The target is an Spx/MgsR family transcriptional regulator from Sphingomonadales.

Target sequence: MLTLHGIPNCDTVKKARTWLAAAGIEARFHDFRKDGVPEALDDWVTALGWEVLLNRAGTSFRALPEAERTGLDAGRALALMRTAPAMIKRPVLCGTSGGGRPVLQVSFKPENWAAALAD

Starting nanobody, numbered sequentially along the chain: QVQLQESGGGLVQAGGSLRLSCAASGNISIIFAMGWYRQAPGKEREFVAGIRGRRTKYADSVKGRFTISRDNAKNTVYLQMNSLKPEDTAVYYCAAPSILSEDLYWGQGTQVTVSS

The two are predicted to dock like this:
Amino acid sequence: MLTLHGIPNCDTVKKARTWLAAAGIEARFHDFRKDGVPEALDDWVTALGWEVLLNRAGTSFRALPEAERTGLDAGRALALMRTAPAMIKRPVLCGTSGGGRPVLQVSFKPENWAAALAD
Amino acid sequence: QVQLQESGGGLVQAGGSLRLSCAASGNISIIFAMGWYRQAPGKEREFVAGIRGRRTKYADSVKGRFTISRDNAKNTVYLQMNSLKPEDTAVYYCAAPSILSEDLYWGQGTQVTVSS
């Protein structure tokens, strides 16, 4: 089962949902705000690194005091993301493909997703 | 560049059937899958069906009534629409997810009108 995580009003999340649907790929949707930040976030950070997951380009992060934006590590990045879900890069596609392959993709990148979902 | 050409739309009475076709041409190697969307007047475009290899997905509103299939040799996808209802009236668009872009390739659309 695949789960697509994100915020439903986000354009890139909408595009990913449209792309998956048109490809005949079943995925559940996890809304970071309504459904909460998943416990799996810790596992994602362990697997990929906090730099891959933390959205530093967005308004929420850039509004932080400079002391909060520098000297980051995994623990502080996790705390930021759990406090402010807008700081999690989205979408995140996680789970098992139809062919049984493990999937963990951060940000919608069609070439990477096509390769990961090739069964 | 990929081009998608729909055909098979038309006027049909409720309870009737139609078969839509979508032929893909151009740089086929960048197409990941193919599917169908529809847009009724005053509504947003909505997913109908998608196919990738033997895997298919359907919107709940059409399950059991619509069947998507593909002719791999012709790069053509079909939508068999049975037990049509007036609420199925829409412009039906062929769509193709690409491996190179977030955006889908879209056909021009074909009108399906289901009368009571």

All structures and binding outcomes here come from computed models of the complex, and none is measured.

Q: What happens with Arg52→Lys, Gly53→Arg and Leu100→Thr together? In CDR2, Arg52 rests against target Ile25, hydrogen-bonds to the Leu117 backbone and forms a salt bridge with Asp119, while Gly53 has no lasting contact. Leu100 in CDR3 grazes target Pro110.

A: Predicted affinity rises, and this variant becomes the running best. Lys52 trades the old contacts for a hydrogen bond to the backbone of target Ala118, Arg53 brushes that same residue, and Thr100 still grazes Pro110. No single substitution can be credited.

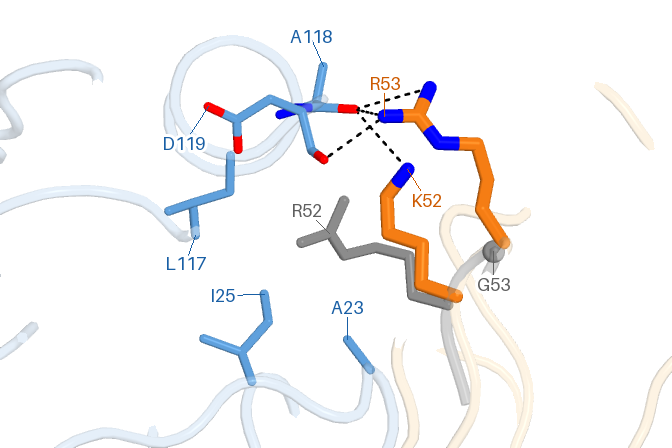
Arg52→Lys and Gly53→Arg near target Ile25, Leu117, Ala118 and Asp119, with old side chains gray, new ones orange and target residues blue. In every panel, a dashed line is a polar contact in that particular model; a bond that most other predictions lack is treated as absent in the text.

Q: How do Phe32→Leu, Gly50→Tyr and Pro97→Thr fare? Phe32 in CDR1 covers target Trp19, Ala23, Ile25, Ala114 and Leu117. Gly50 in CDR2 skims target Ala21, Ala22 and Gly24, and Pro97 in CDR3 lies against Trp19, Ala22 and Ala23.

A: The variant ranks far worse, and the model cannot place it reliably. Altering two hydrophobic contacts while adding bulk beside the target helix may spoil the fit, though the effects cannot be separated.

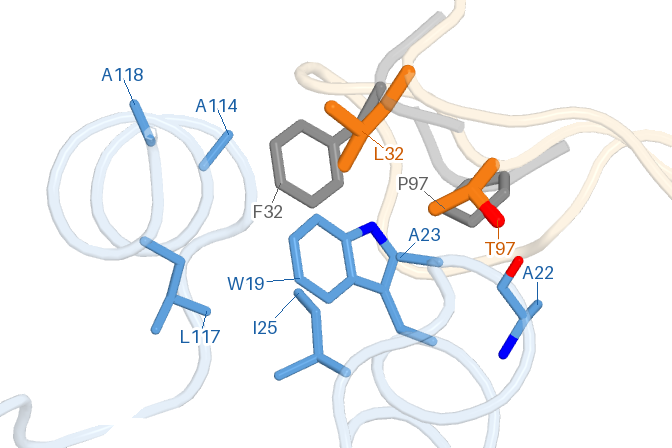
Phe32→Leu and Pro97→Thr around target Trp19, Ala22, Ala23 and Ile25.

Q: What does Arg53→Ser do, given that this CDR2 arginine only brushes target Ala118?

A: Predicted affinity is essentially unchanged, and the running best keeps Arg53. Serine makes no persistent contact, which suggests that the long, charged side chain contributes little in this design.

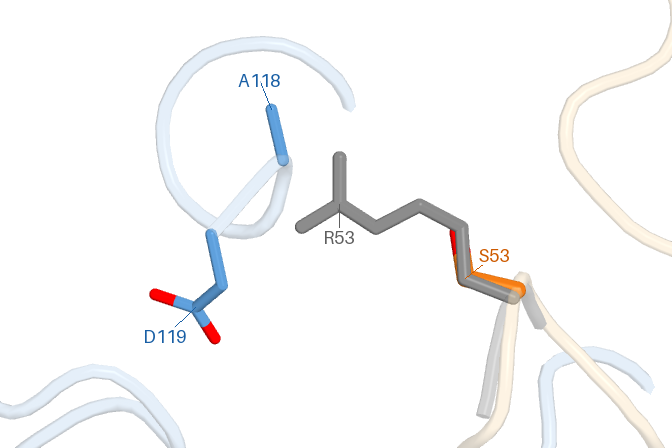
Arg53→Ser beside target Ala118 and Asp119.

Q: What about Gly35→Met, Ile99→Met and Thr100→Met? Gly35 in CDR1 skims target Ala22. In CDR3, Ile99 shares a backbone-to-backbone hydrogen bond with target Glu111 and leans on Ala114, while Thr100 grazes Pro110.

A: This combination underperforms badly in silico, leaving no trustworthy binding arrangement. A long methionine may not fit where glycine sits so near the target, but the CDR3 substitutions could also be responsible.

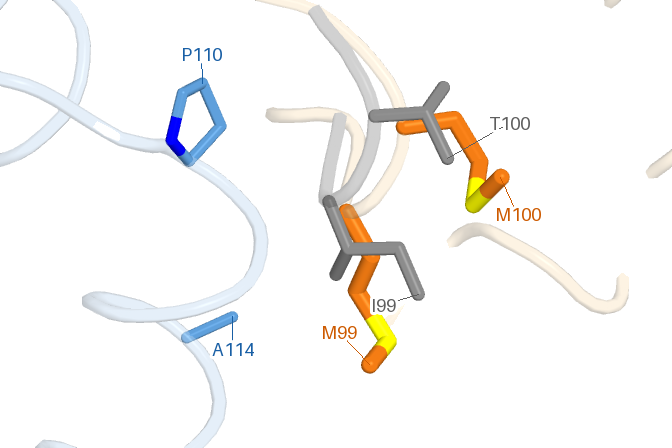
Ile99→Met and Thr100→Met near target Pro110 and Ala114.

Q: Lys57 in CDR2 lies against target Gly24 and Glu26. What follows from Lys57→Leu?

A: Predicted affinity increases, and Leu57 joins the running best. It touches the same loop residues. The lysine had no salt bridge with Glu26 to lose, so a less flexible, nonpolar side chain may cover this spot at a lower cost in shed water and lost motion.

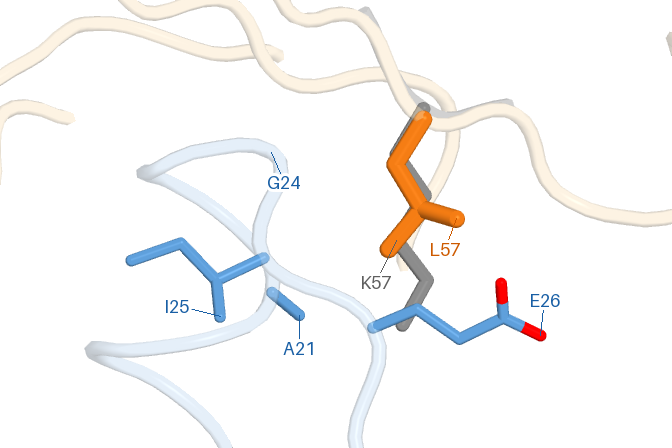
Lys57→Leu next to target Gly24, Ile25 and Glu26.

Q: How does the design respond to Lys52→Pro, Thr56→Trp and Ser101→Leu? In the current model, Lys52 only brushes target Ala23 and Leu117. Thr56 in CDR2 skims target Gly24, and Ser101 in CDR3 grazes Trp19 and Pro110.

A: Predicted affinity falls sharply, and no dependable pose emerges. Such light contacts explain little. Proline may distort CDR2, or the larger side chains may lack room.

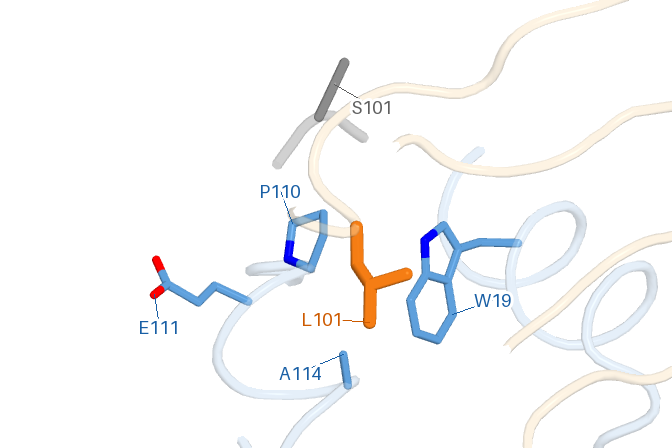
Ser101→Leu, overlaid on the earlier design's pose, near target Trp19, Pro110, Glu111 and Ala114.

Q: Leu104 in CDR3 nestles against target Thr18 and Trp19. What is the effect of Leu104→Phe?

A: The variant ranks much worse, and its position on the target is uncertain. Both side chains are hydrophobic, so shape is the likely issue: a broad, rigid ring may not fit against the helix where leucine does.

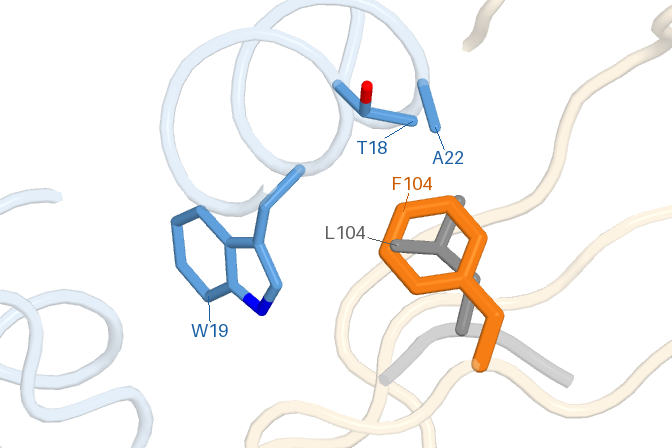
Leu104→Phe beside target Thr18, Trp19 and Ala22.

Q: What comes of Gly35→Thr, at the CDR1 position that skims target Ala22?

A: Predicted affinity decreases steeply. Thr35 presses against Ala22, as does the binder's Leu104, but the framework loses contacts. Tyr37 gives up both its packing and its hydrogen bond to the backbone of target Thr18, and Phe47 leaves target Ala21. The added side chain probably wedges the helix away from the framework.

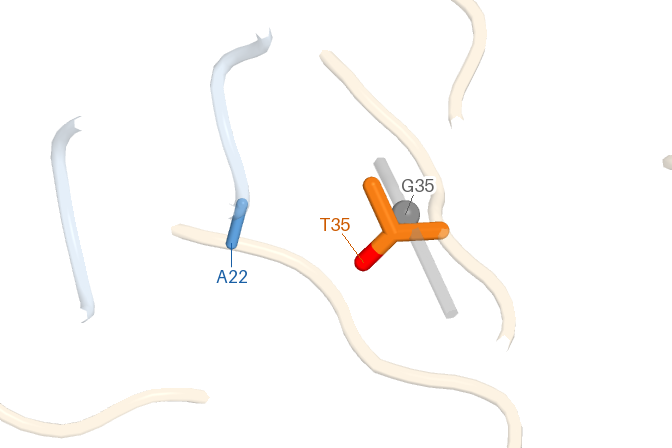
Gly35→Thr facing target Ala22.

Q: And Leu104→Tyr, replacing the leucine that rests on target Thr18 and Trp19?

A: It underperforms heavily in silico, with no reliable placement. Tyrosine's hydroxyl could offer a hydrogen bond, yet the result matches that of phenylalanine, which points to the ring as the shared obstacle.

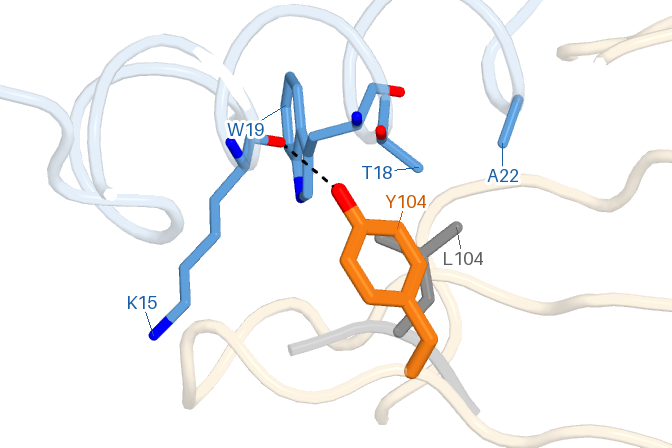
Leu104→Tyr among target Lys15, Thr18, Trp19 and Ala22.

Q: What happens when CDR2 takes Gly50→Lys, Ile51→Ser and Lys52→Gly? All touch the target lightly: Gly50 at Ala21, Ala22 and Gly24, Ile51 at Ala22, Ala23 and Gly24, and Lys52 at Ala23 and Leu117.

A: The variant ranks far worse, and the model settles on no convincing complex. Lysine at 50 may crowd the end of the target helix, as tyrosine may have done, but neither is tested alone. Losing Ile51 could also loosen the loop's support.

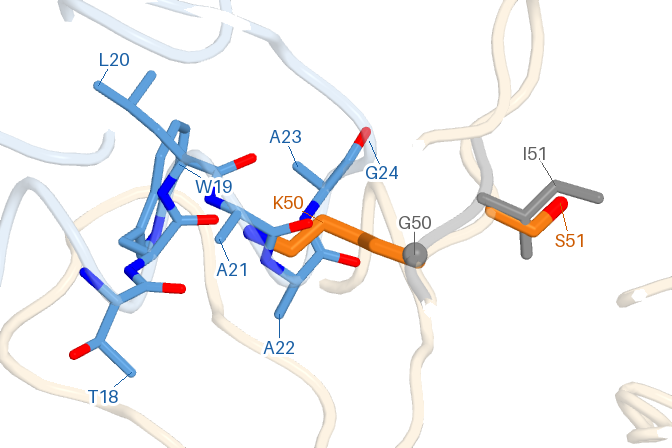
Gly50→Lys and Ile51→Ser, overlaid on the earlier design's pose, along target Thr18 to Gly24.

Q: How about Phe32→Thr, Ser98→Gly and Asp103→Tyr? Phe32 spans the target's hydrophobic patch from Trp19 to Leu117. In CDR3, the Ser98 backbone hydrogen-bonds to target Trp19, and Asp103 forms a salt bridge with target Lys15.

A: Predicted affinity falls a long way, and the pose is unresolved. The variant removes an aromatic ring, makes the loop more flexible and deletes a complementary charge. Any of these could matter.

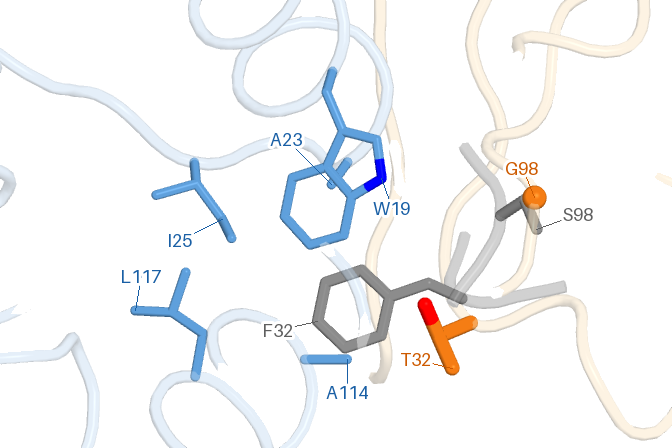
Phe32→Thr and Ser98→Gly, overlaid on the earlier design's pose, near target Trp19, Ala23, Ile25 and Leu117.

Q: What does Lys52→Arg do, restoring the original residue where lysine brushes target Ala23 and Leu117?

A: This variant outperforms the running best in silico and replaces it. Arg52 lies against target Ala118 and hydrogen-bonds to its backbone. The binder's Arg55 moves off target Gly24 and Ile25 and bonds to the Asp119 backbone, while framework Trp106 reaches target Thr18. Arginine's broad head, rich in hydrogen-bond donors, probably suits the exposed carbonyls at the target's C-terminus. This also hints that the first variant's gain came from its other substitutions.

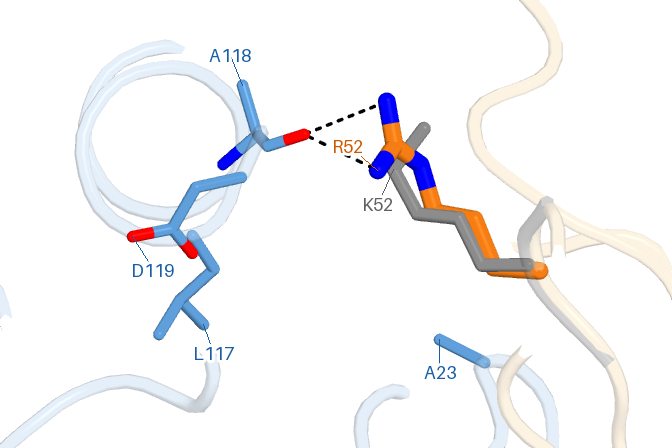
Lys52→Arg near target Ala23, Leu117, Ala118 and Asp119.

Q: Glu102 in CDR3 forms a salt bridge with target Lys15 and lies against Phe108 and Pro110. What results from Glu102→Val?

A: The variant ranks about level, so Glu102 stays. Valine loses the salt bridge but touches all the same target residues. Nonpolar packing may make up for the charge, especially with the binder's Asp103 still available to pair with Lys15.

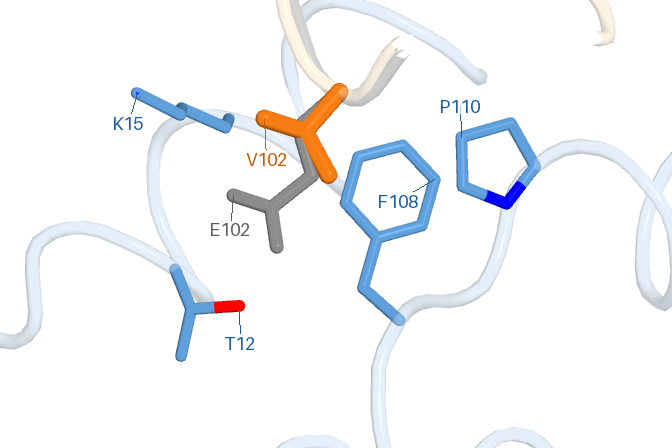
Glu102→Val among target Thr12, Lys15, Phe108 and Pro110.

Q: What about Leu57→Arg, Ser101→Phe and Glu102→Pro? Leu57 covers target Gly24 and Glu26, Ser101 grazes Trp19 and Pro110, and Glu102 pairs with Lys15 while touching Phe108 and Pro110.

A: Predicted affinity decreases greatly. Arg57 keeps the same neighbors, Phe101 only skims Pro110, and Pro102 retains Phe108 and Pro110 without the salt bridge. Elsewhere, Phe32 loses target Leu117 and Arg52 loses target Ala118, although Tyr37 gains packing and a hydrogen bond at target Ala22 and Asp103 rests against Lys15. Since valine at 102 manages without the salt bridge, a shifted fit is the likelier cause, with no one substitution clearly to blame.

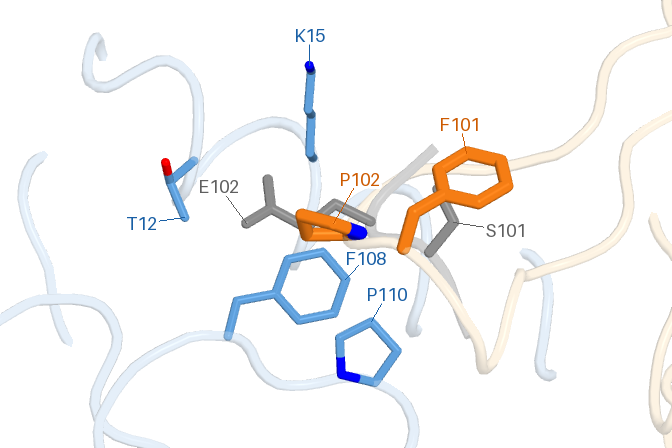
Glu102→Pro and Ser101→Phe near target Lys15, Phe108 and Pro110.

Q: Ile99 leans on target Ala114 and shares a backbone hydrogen bond with Glu111. How does Ile99→Gly fare?

A: It ranks worse and is set aside. Gly99 only grazes target Pro110, Glu111 and Ala114, and the hydrogen bond is gone. Glycine could make that bond in principle, so the branched side chain probably helps hold the backbone in position.

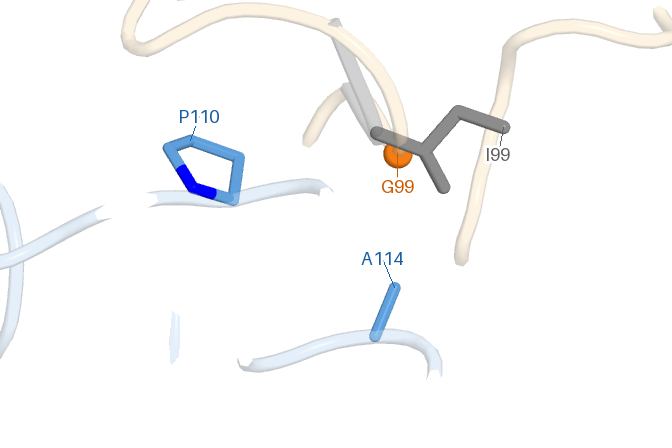
Ile99→Gly beside target Pro110 and Ala114.

Q: What follows from Phe32→Ile, where the ring covers target Trp19, Ala23, Ile25, Ala114 and Leu117?

A: Predicted affinity falls. Ile32 keeps Trp19, Ala23 and Ala114 but misses Ile25 and Leu117. Arg52 gains contact with target Ala23 and a bond to the Leu117 backbone, and Leu104 meets target Ala22, while Trp106 leaves target Thr18. Isoleucine seems too small to span the patch.

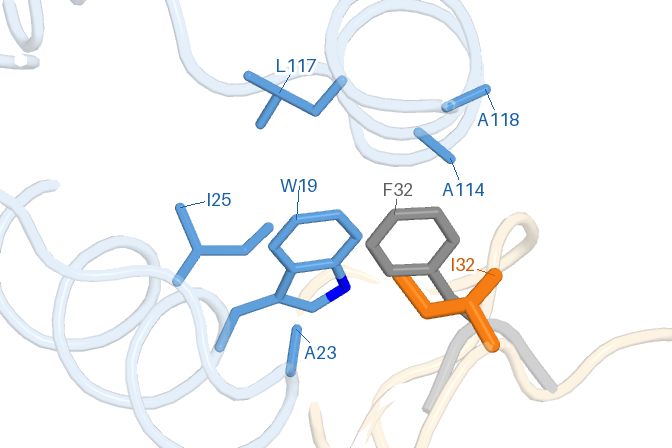
Phe32→Ile against target Trp19, Ala23, Ile25, Ala114 and Leu117.

Q: And Phe32→Leu alone, on that same hydrophobic patch?

A: The variant underperforms by a wide margin in silico. Leu32 holds only Trp19 and Ala23. Arg52 exchanges target Ala118 for a bond to the Leu117 backbone, and Arg55 loses its bond to target Asp119. New contacts from Tyr37 and Leu104 to target Ala22 do not compensate. The phenylalanine ring appears to tie both target helices to the binder, and its loss could by itself account for much of the earlier drop in the combination containing Leu32.

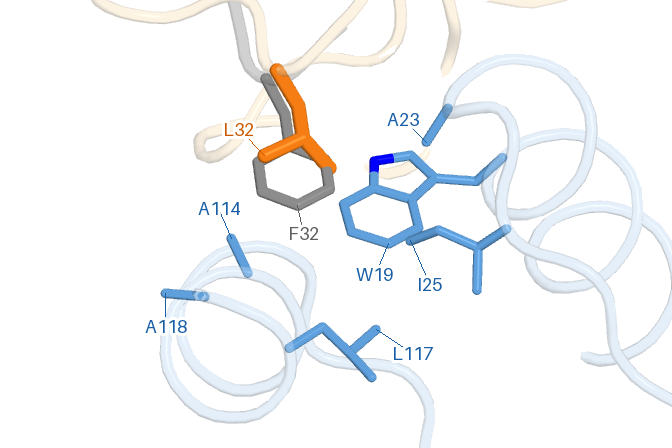
Phe32→Leu against target Trp19, Ala23, Ile25, Ala114 and Leu117.

The overall best is the variant that restores Arg52, carrying Gly53→Arg, Lys57→Leu and Leu100→Thr relative to the start. It ranks far better than the starting nanobody, and its interface is predicted with confidence.

Final sequence: QVQLQESGGGLVQAGGSLRLSCAASGNISIIFAMGWYRQAPGKEREFVAGIRRRRTLYADSVKGRFTISRDNAKNTVYLQMNSLKPEDTAVYYCAAPSITSEDLYWGQGTQVTVSS

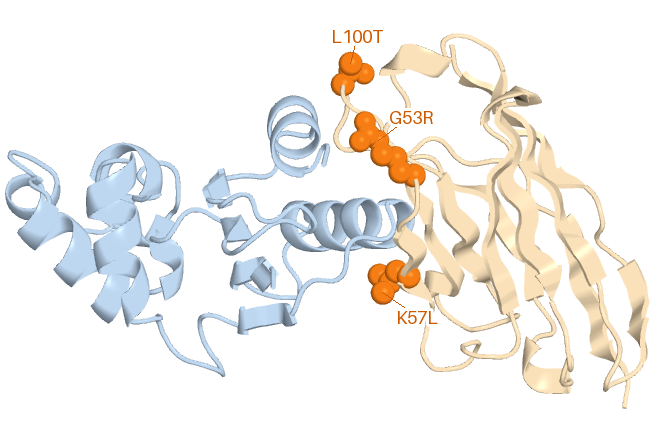
The whole final complex, with the target pale blue, the binder pale orange and side chains that differ from the start as orange spheres.

The predictions favor a binder that fits closely around the target helix running through Thr18 to Ala23. They favor phenylalanine at binder position 32 to reach across to target Ile25, Ala114 and Leu117, leucine at 104 against Thr18 and Trp19, and a side chain such as isoleucine at 99 against Ala114. Glycine at 35 appears to leave room for framework Tyr37 and Phe47 to meet the helix. Pro97 and the Ser98 backbone also engage target Trp19, though neither is tested alone.

At the edges, the models prefer arginine to lysine at 52, donating a hydrogen bond to the target's C-terminal backbone alongside Arg53 and Arg55, and leucine to lysine at 57, over target Gly24 and Glu26. Asp103 and Glu102 pair with target Lys15, but valine does about as well at 102, and serine was tolerated at 53 when 52 was lysine. The predictions argue against smaller aliphatic residues at 32, aromatic rings at 104, glycine at 99 and added bulk at 35, and more tentatively against bulk at 50.